Interviewer: The starting design is a 78-residue minibinder against holo-ACP synthase from Streptomycetaceae. How does it sit?

Target: MTSTAAMPKRRWNTLPTPHGEAAEMGPAHVGVDLVPLARARALVEPERAPVLRKMLTTAEYEQCTVTGRPDCEGVAGRLAAKEAVFKALRTSGRTLCWHEIEILTDAGGRPQVRLHGWTARHAATQGIAHIDVSITHDDPCAIAVALCTSEAPRLSGAASP

Starting binder: DDDDDDDDDDELLRRVRALLLRLGLDVPEEDLYIEDGKVVFRARDAYGRERTYYANIDPSDDDDVIYAFLNIQAEYGR

A model of the two together, with the target as the first chain:
Amino acid sequence: MTSTAAMPKRRWNTLPTPHGEAAEMGPAHVGVDLVPLARARALVEPERAPVLRKMLTTAEYEQCTVTGRPDCEGVAGRLAAKEAVFKALRTSGRTLCWHEIEILTDAGGRPQVRLHGWTARHAATQGIAHIDVSITHDDPCAIAVALCTSEAPRLSGAASP
Amino acid sequence: DDDDDDDDDDELLRRVRALLLRLGLDVPEEDLYIEDGKVVFRARDAYGRERTYYANIDPSDDDDVIYAFLNIQAEYGR
């Protein structure tokens, strides 16, 4: 019975701002999705290429392609990421338009999210400033988590000291 | 004025409606239309929630491609 109140407090939910003064965080939303690898295996068959191209942009398709064929794990990860991002955007009543959420890997191997079309306009209307996504896969599935964050609006004319 | 574009749209919507019926989705004609070059339909998902599906389907797409794509859309949000 040596429990103490000395455990340090943590500031897990505090995010830094780039402007040198603390700003309140705007809304943050999380989405998660899981895609079975078996579904991706079906989609990477050559006869299914037209279907997969309705779900992946040309750039995504190229990044998933290994030795002339789409890679099952890369495909599953991107599909999970698109769905996770879509859930985090909190659209009401509409379904995912696959090409409008583009997941591309940068030179460091990290997934980056780009929005297009109606989905990009919706995110702008919601004040979304940043979208992060993390992807992992292990048989039998891929899982992705997305975080959409907004910046709090600044008060007009509040710069006077 | 030529109505061929409207006839092509009506034909595509007929094809899509028939394929949706095969998937178990009986979508009324008023809930199936084309908006900005995309097929839009309203249906209840597997959880009973009313959803608006927004699909990039062209008249040039084969029915088997459309069917497979719609089947994937129906499984969305498991």

Designer: Nothing here has been made or measured; structures and binding effects alike are predictions. The binder's third strand pairs with the target's Gly93–Thr95 loop through backbone hydrogen bonds. Its second helix lays Val65, Phe69 and Ile72 against the target's Pro50, Lys54, Met55 and Trp98, while binder Asp61 forms a salt bridge with that lysine.

Interviewer: Binder Tyr76 rests against target Glu83. What does Tyr76→Phe do?

Designer: It is predicted to bind more tightly and becomes the best design so far. The ring now also meets the target's Val35, Arg39, Met55, Leu79 and Trp98. Losing the hydroxyl probably lets it settle into this largely nonpolar pocket.

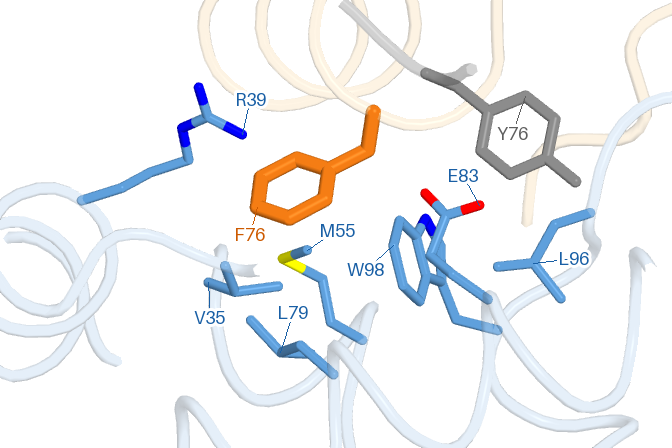
Tyr76→Phe near target Met55, Leu79, Glu83 and Trp98, with the old side chain gray, the new one orange and target residues blue. The close-ups each come from a single predicted structure, whose polar contacts are dashed; the text counts only contacts that most of the models share.

Interviewer: Next is Tyr54→Asp + Asp61→Gln + Glu75→Trp. The tyrosine lies against target Arg94, the aspartate pairs with target Lys54, and the glutamate grazes target Arg39.

Designer: The modelled interface deteriorates sharply, leaving no reliable placement. Losing an aromatic contact and a salt bridge could both matter, but their effects can't be separated.

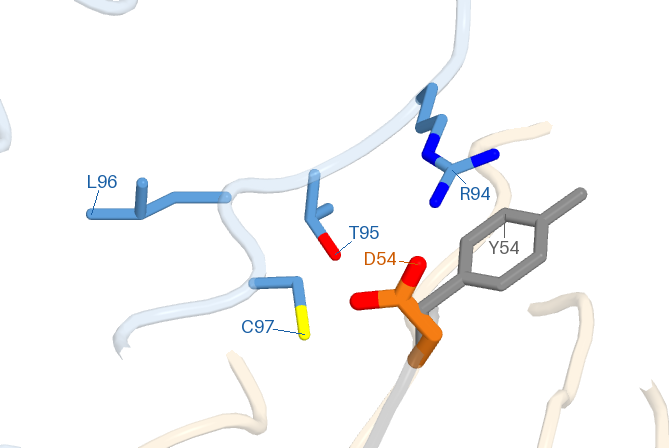
Tyr54→Asp overlaid on the earlier pose, beside target Arg94 through Cys97.

Interviewer: And Ile72→Leu, where the isoleucine touches target Met55?

Designer: Predicted binding is about the same, so isoleucine stays. Leucine touches target Leu43 as well as Met55, and binder Gly77 gains a backbone hydrogen bond to target Glu83. Either similarly sized hydrophobe seems to fit.

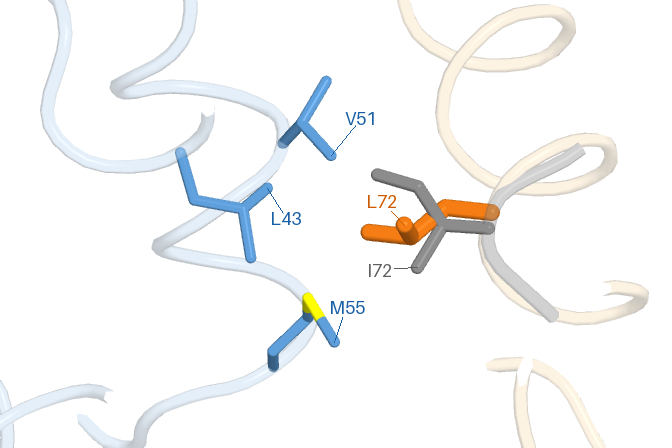
Ile72→Leu beside target Leu43, Val51 and Met55.

Interviewer: What about Thr52→Val + Ile57→Gly + Phe69→Gln? Thr52 pairs with the target's Gly93 and Thr95, Ile57 skims its Lys54, and Phe69 contacts its Val51, Lys54, Met55 and Trp98.

Designer: That is expected to be a much weaker binder. Val52 preserves the backbone pairing, but Gln69 keeps only the lysine contact, and binder Phe76 loses target Met55 and Leu79. A polar amide on this greasy patch is a plausible cause, though glycine may also loosen the binder's loop.

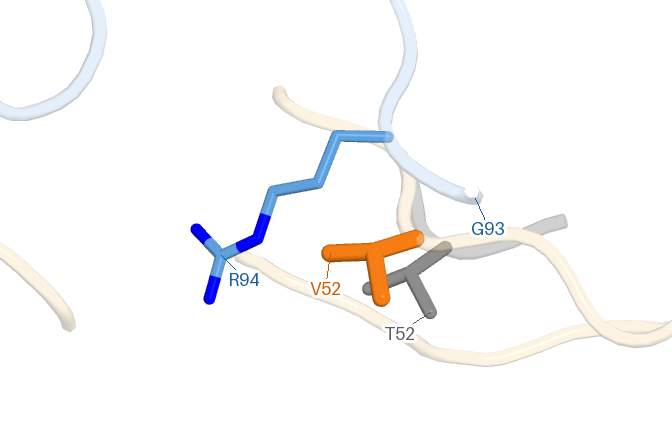
Thr52→Val beside target Gly93 and Arg94.

Interviewer: Consider Tyr54→Trp + Ile72→Val + Phe76→Ile. The old residues touch target Arg94, target Met55 and the pocket around target Leu79, respectively.

Designer: The variant is predicted to bind more weakly. Trp54 and Val72 keep their partners, but Ile76 reaches only target Trp98, and binder Thr52 loses a hydrogen bond to target Thr95. Isoleucine may be too short to fill the pocket as the ring does.

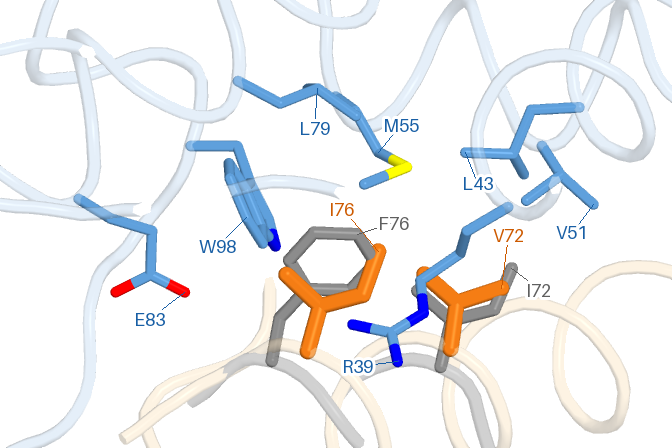
Phe76→Ile and Ile72→Val near target Leu43, Met55, Leu79 and Trp98.

Interviewer: Then Asp9→Ser + Lys38→Phe + Asn56→Pro? Asp9 has no steady partner, Lys38 touches target Cys97, and Asn56 hydrogen-bonds to target Lys54 and His99.

Designer: The modelled interface improves, and all three carry forward. Ser9 stays free and Phe38 keeps the cysteine contact. Pro56 retains the backbone bond to the lysine and leans against it, without the histidine bond. Binder Ala68 gains target Arg48, while binder Asp36 loses a salt bridge with target Arg121. A ring may suit the cysteine, and proline may stiffen the loop, but neither is isolated.

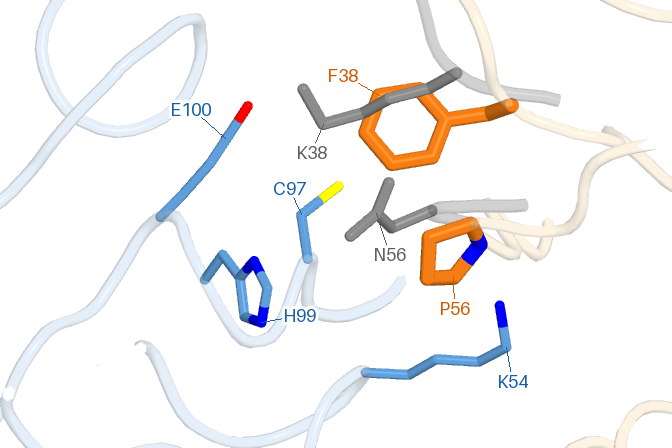
Asn56→Pro and Lys38→Phe near target Lys54, Cys97 and His99.

Interviewer: Binder Tyr54 now lies against target Arg94 and Cys97. How does Tyr54→Ala fare?

Designer: Much weaker binding is predicted. Alanine retains the cysteine but loses the arginine, and binder Ala68 slips off target Arg48. This single mutation suggests the ring matters, probably as a broad surface for the arginine to rest on.

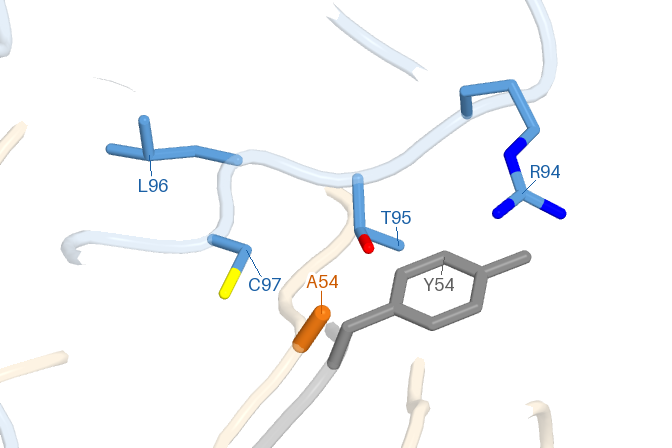
Tyr54→Ala beside target Arg94 through Cys97.

Interviewer: Take Phe38→Asp + Phe69→Gly + Glu75→Ile. The rings touch target Cys97 and the patch around target Met55, and Glu75 currently forms a salt bridge with target Arg39.

Designer: This is expected to be a far weaker binder, with no trustworthy pose. Two nonpolar contacts and a charge pair are removed together, and glycine may also destabilize the helix.

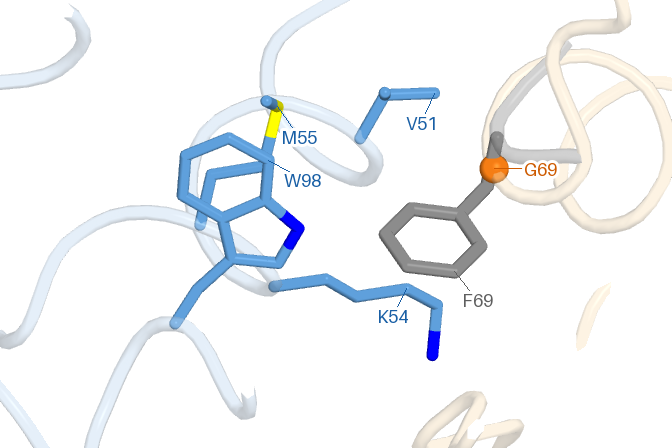
Phe69→Gly overlaid on the earlier pose, near target Val51, Lys54, Met55 and Trp98.

Interviewer: What happens with Ile57→Asp + Phe76→Ile + Arg78→Trp? Ile57 brushes target Lys54, Phe76 fills its pocket, and Arg78 sits near the like charge of target Arg39.

Designer: The modelled interface deteriorates badly, and the binder's position becomes uncertain. Any relief of repulsion is apparently outweighed. Both variants carrying Ile76 lose ground, which points toward the missing ring without proving it.

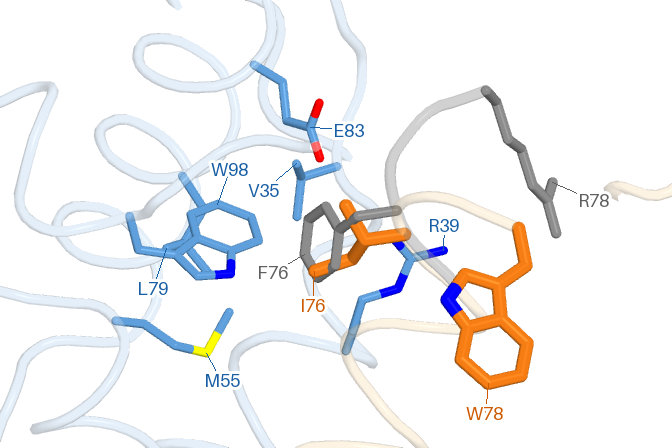
Phe76→Ile and Arg78→Trp overlaid on the earlier pose, near target Arg39, Leu79, Glu83 and Trp98.

Interviewer: And Glu11→Asp, in the binder's first helix, with no steady target contact?

Designer: Predicted binding is essentially unchanged, and glutamate stays. Aspartate keeps the charge and likewise finds no partner.

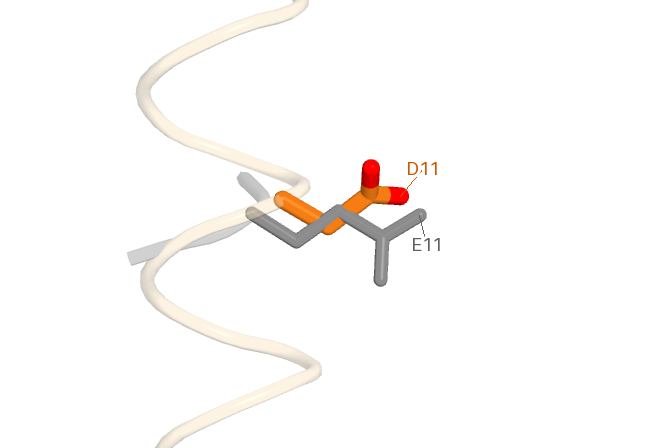
Glu11→Asp, with no target residue close enough to draw.

Interviewer: Binder Pro56 touches target Lys54 and bonds to it through the backbone. What about Pro56→Leu?

Designer: It is predicted to bind far more weakly, with no dependable placement. Asparagine also supports a bound pose here, so proline isn't indispensable. Leucine may crowd the lysine or favor a different loop shape.

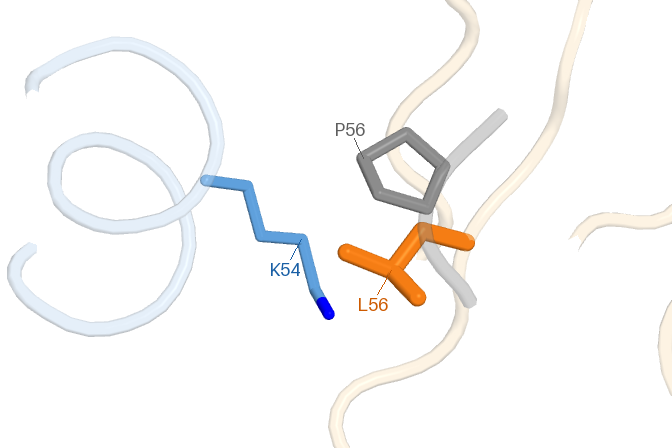
Pro56→Leu overlaid on the earlier pose, beside target Lys54.

Interviewer: How about Val65→Trp, where valine rests on target Pro50?

Designer: A much weaker binder is expected, and no convincing pose emerges. The helices probably approach too closely here to accommodate tryptophan.

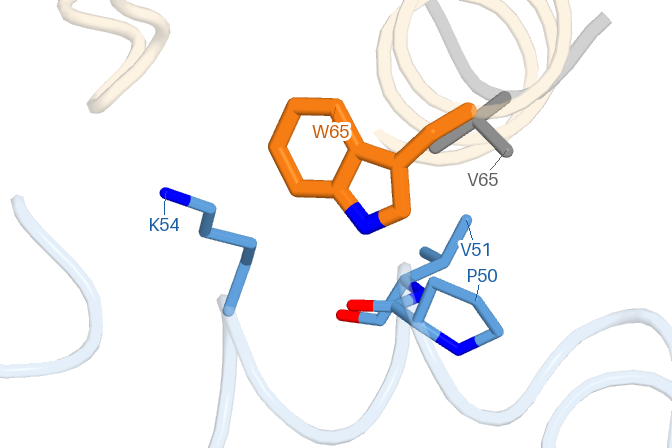
Val65→Trp near target Pro50, Val51 and Lys54.

Interviewer: Next, Arg51→Leu + Phe69→Tyr + Glu75→Ala. Arg51 skims the target's Gly93–Thr95 loop, Phe69 covers the patch around target Met55, and Glu75 pairs with target Arg39.

Designer: The modelled interface deteriorates. Leu51 settles against target Gly93 and Thr95, and Tyr69 keeps the ring's contacts, but Ala75 loses the salt bridge. Binder Gln73 also loses its hydrogen bond to target Trp98, and binder Phe76 loses target Leu79. The added hydroxyl or missing charge could be responsible.

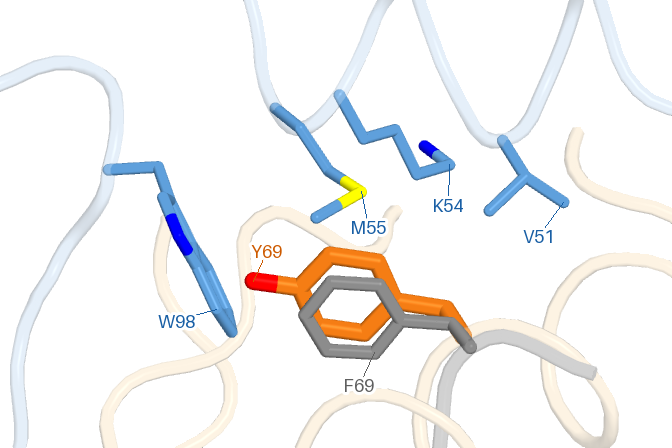
Phe69→Tyr near target Val51, Lys54, Met55 and Trp98.

Interviewer: And Tyr53→Asn + Asp61→Gln + Ile72→Met? These touch the target's Thr95, its Lys54, and its Leu43 and Met55, respectively.

Designer: Binding is predicted to be far weaker, and the pose is unresolved. Both variants with Gln61 end this way, consistent with a useful salt bridge, although each also removes a tyrosine from the third strand.

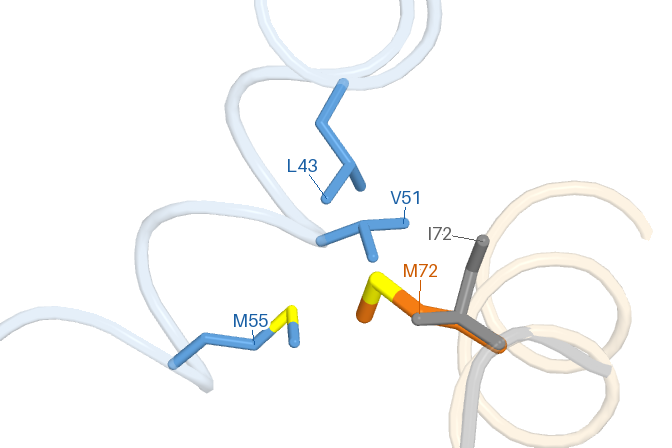
Ile72→Met overlaid on the earlier pose, near target Leu43, Val51 and Met55.

Interviewer: What of Asp5→Asn + Arg51→Leu + Tyr53→Trp? Asp5 has no steady partner, Arg51 skims the target loop, and Tyr53 rests on target Thr95.

Designer: This is expected to be a stronger binder and becomes the best design so far. Asn5 stays free, Leu51 lies against target Gly93 and Thr95, and Trp53 keeps the threonine contact, though binder Thr52 loses one hydrogen bond to it. More nonpolar cover for the loop may help. Leu51 also appears in a losing variant, so it guarantees nothing alone.

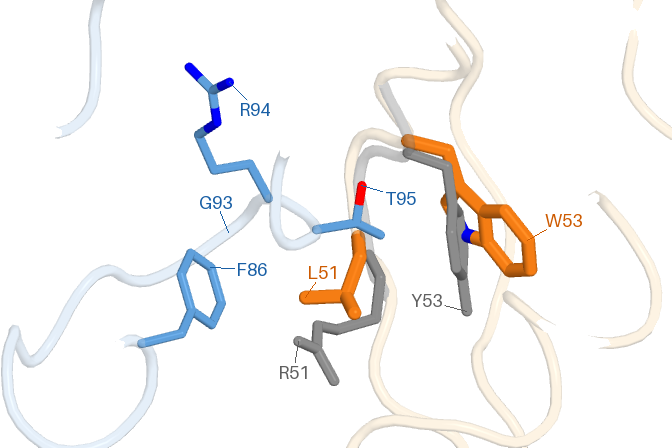
Arg51→Leu and Tyr53→Trp near target Phe86 and Gly93 through Thr95.

Interviewer: Then Trp53→Phe + Ile72→Phe + Gln73→Asn? Trp53 touches target Thr95, Ile72 meets target Leu43 and Met55, and Gln73 touches and hydrogen-bonds to target Trp98.

Designer: The modelled interface deteriorates greatly. Phe53 and Asn73 keep those contacts, and Phe72 even adds the target's Arg39, Leu79 and Trp98. But binder Phe76 loses target Met55, and the binder's Tyr54 and Ala68 lose target Cys97 and Arg48. The new ring may compete for Phe76's space and push its neighbors away.

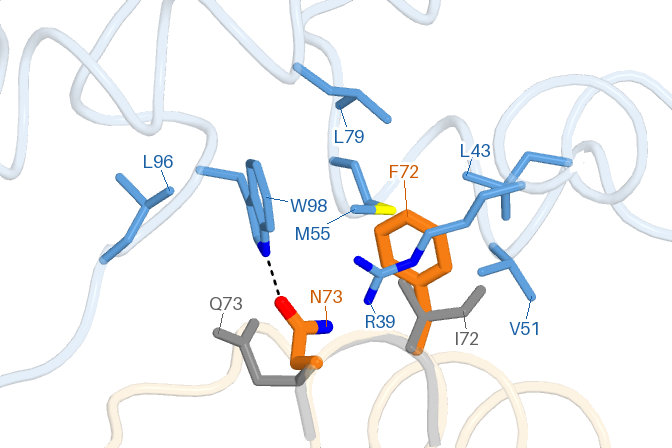
Ile72→Phe and Gln73→Asn near target Leu43, Met55, Leu79 and Trp98.

Interviewer: Consider Ile57→Val + Asn71→Met + Ala74→Arg. Ile57 brushes target Lys54, and the others have no steady partners.

Designer: Tighter binding is predicted, so all three are kept. Val57 still just brushes the lysine, Met71 and Arg74 find no lasting partners, and binder Phe69 loses target Met55. The contacts don't explain this gain.

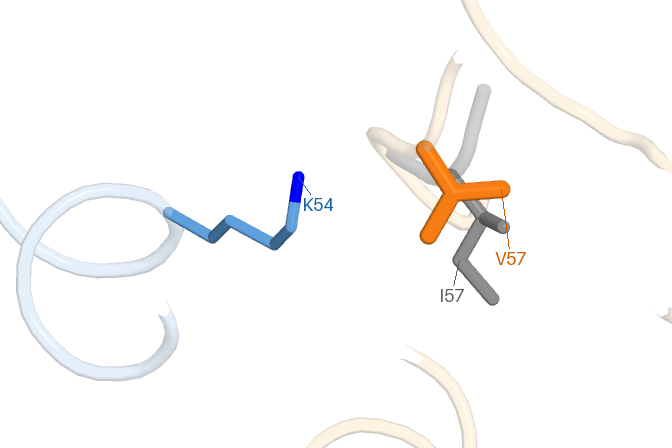
Ile57→Val beside target Lys54.

Interviewer: And Ile34→Arg + Phe41→Tyr + Glu75→Ala? The first two make no steady target contact, and Glu75 now only grazes target Arg39.

Designer: It is predicted to bind much more weakly. None of the new residues holds a target contact, and the pose shifts. The binder's Leu51, Ile72 and Gln73 lose their links to the target's Arg94, Leu43 and Trp98, respectively. The strand mutations may disturb the binder's own fold, though the lost glutamate could contribute.

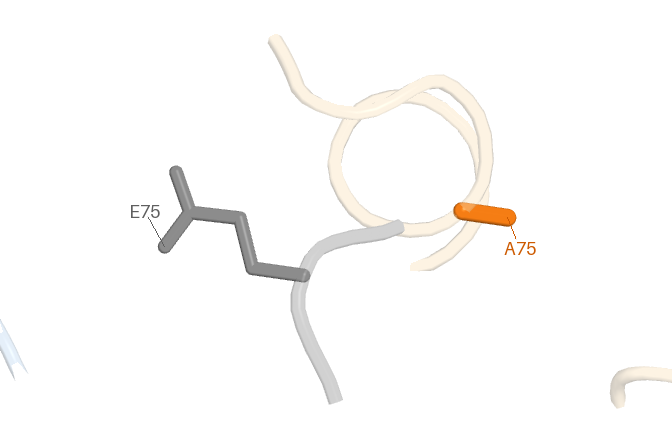
Glu75→Ala with the old binder overlaid on the new pose and no target residue close enough to draw.

Interviewer: Which design comes out best overall?

Designer: The one combining Tyr76→Phe, Asp9→Ser + Lys38→Phe + Asn56→Pro, Asp5→Asn + Arg51→Leu + Tyr53→Trp, and Ile57→Val + Asn71→Met + Ala74→Arg. It is predicted to bind far more tightly than the start, with a confidently modelled interface.

Final binder: DDDDNDDDSDELLRRVRALLLRLGLDVPEEDLYIEDGFVVFRARDAYGRELTWYAPVDPSDDDDVIYAFLMIQREFGR

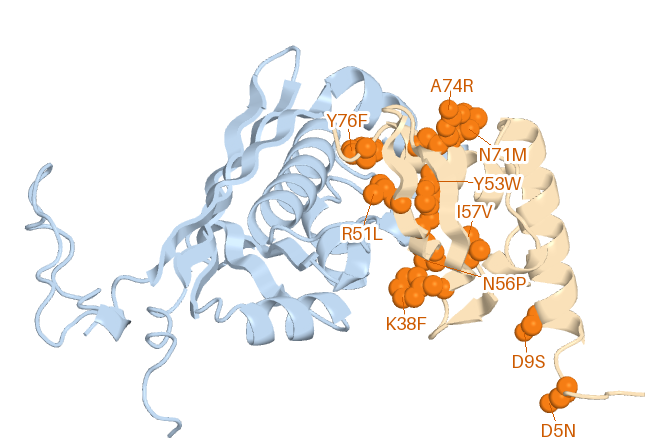
The final complex, with the target pale blue, the binder pale orange and side chains that differ from the start as orange spheres.

Interviewer: So what does this target want from a binder?

Designer: The predictions favor a paired strand alongside a snug, nonpolar helix face. On the strand, binder Thr52 supplies backbone bonds to target Gly93 and Thr95, and Tyr54 offers a ring to target Arg94. The binder's Leu51, Trp53 and Phe38 cover that same target loop, though their individual benefits remain uncertain.

Along and just beyond the binder's helix, they favor a compact residue at 65, phenylalanine at 69, isoleucine or leucine at 72, and phenylalanine at 76 for the pocket lined by target Met55, Leu79 and Trp98. Polar support comes from binder Asp61 pairing with target Lys54, the backbone of binder Pro56 bonding to that lysine, and binder Gln73 bonding to target Trp98.

Single mutations argue against alanine at binder position 54, leucine at 56 and tryptophan at 65, and against restoring the hydroxyl at 76. Grouped mutations caution, less firmly, against replacing the phenylalanines at 69 and 76, putting a ring at 72, or removing the acids at 61 and 75.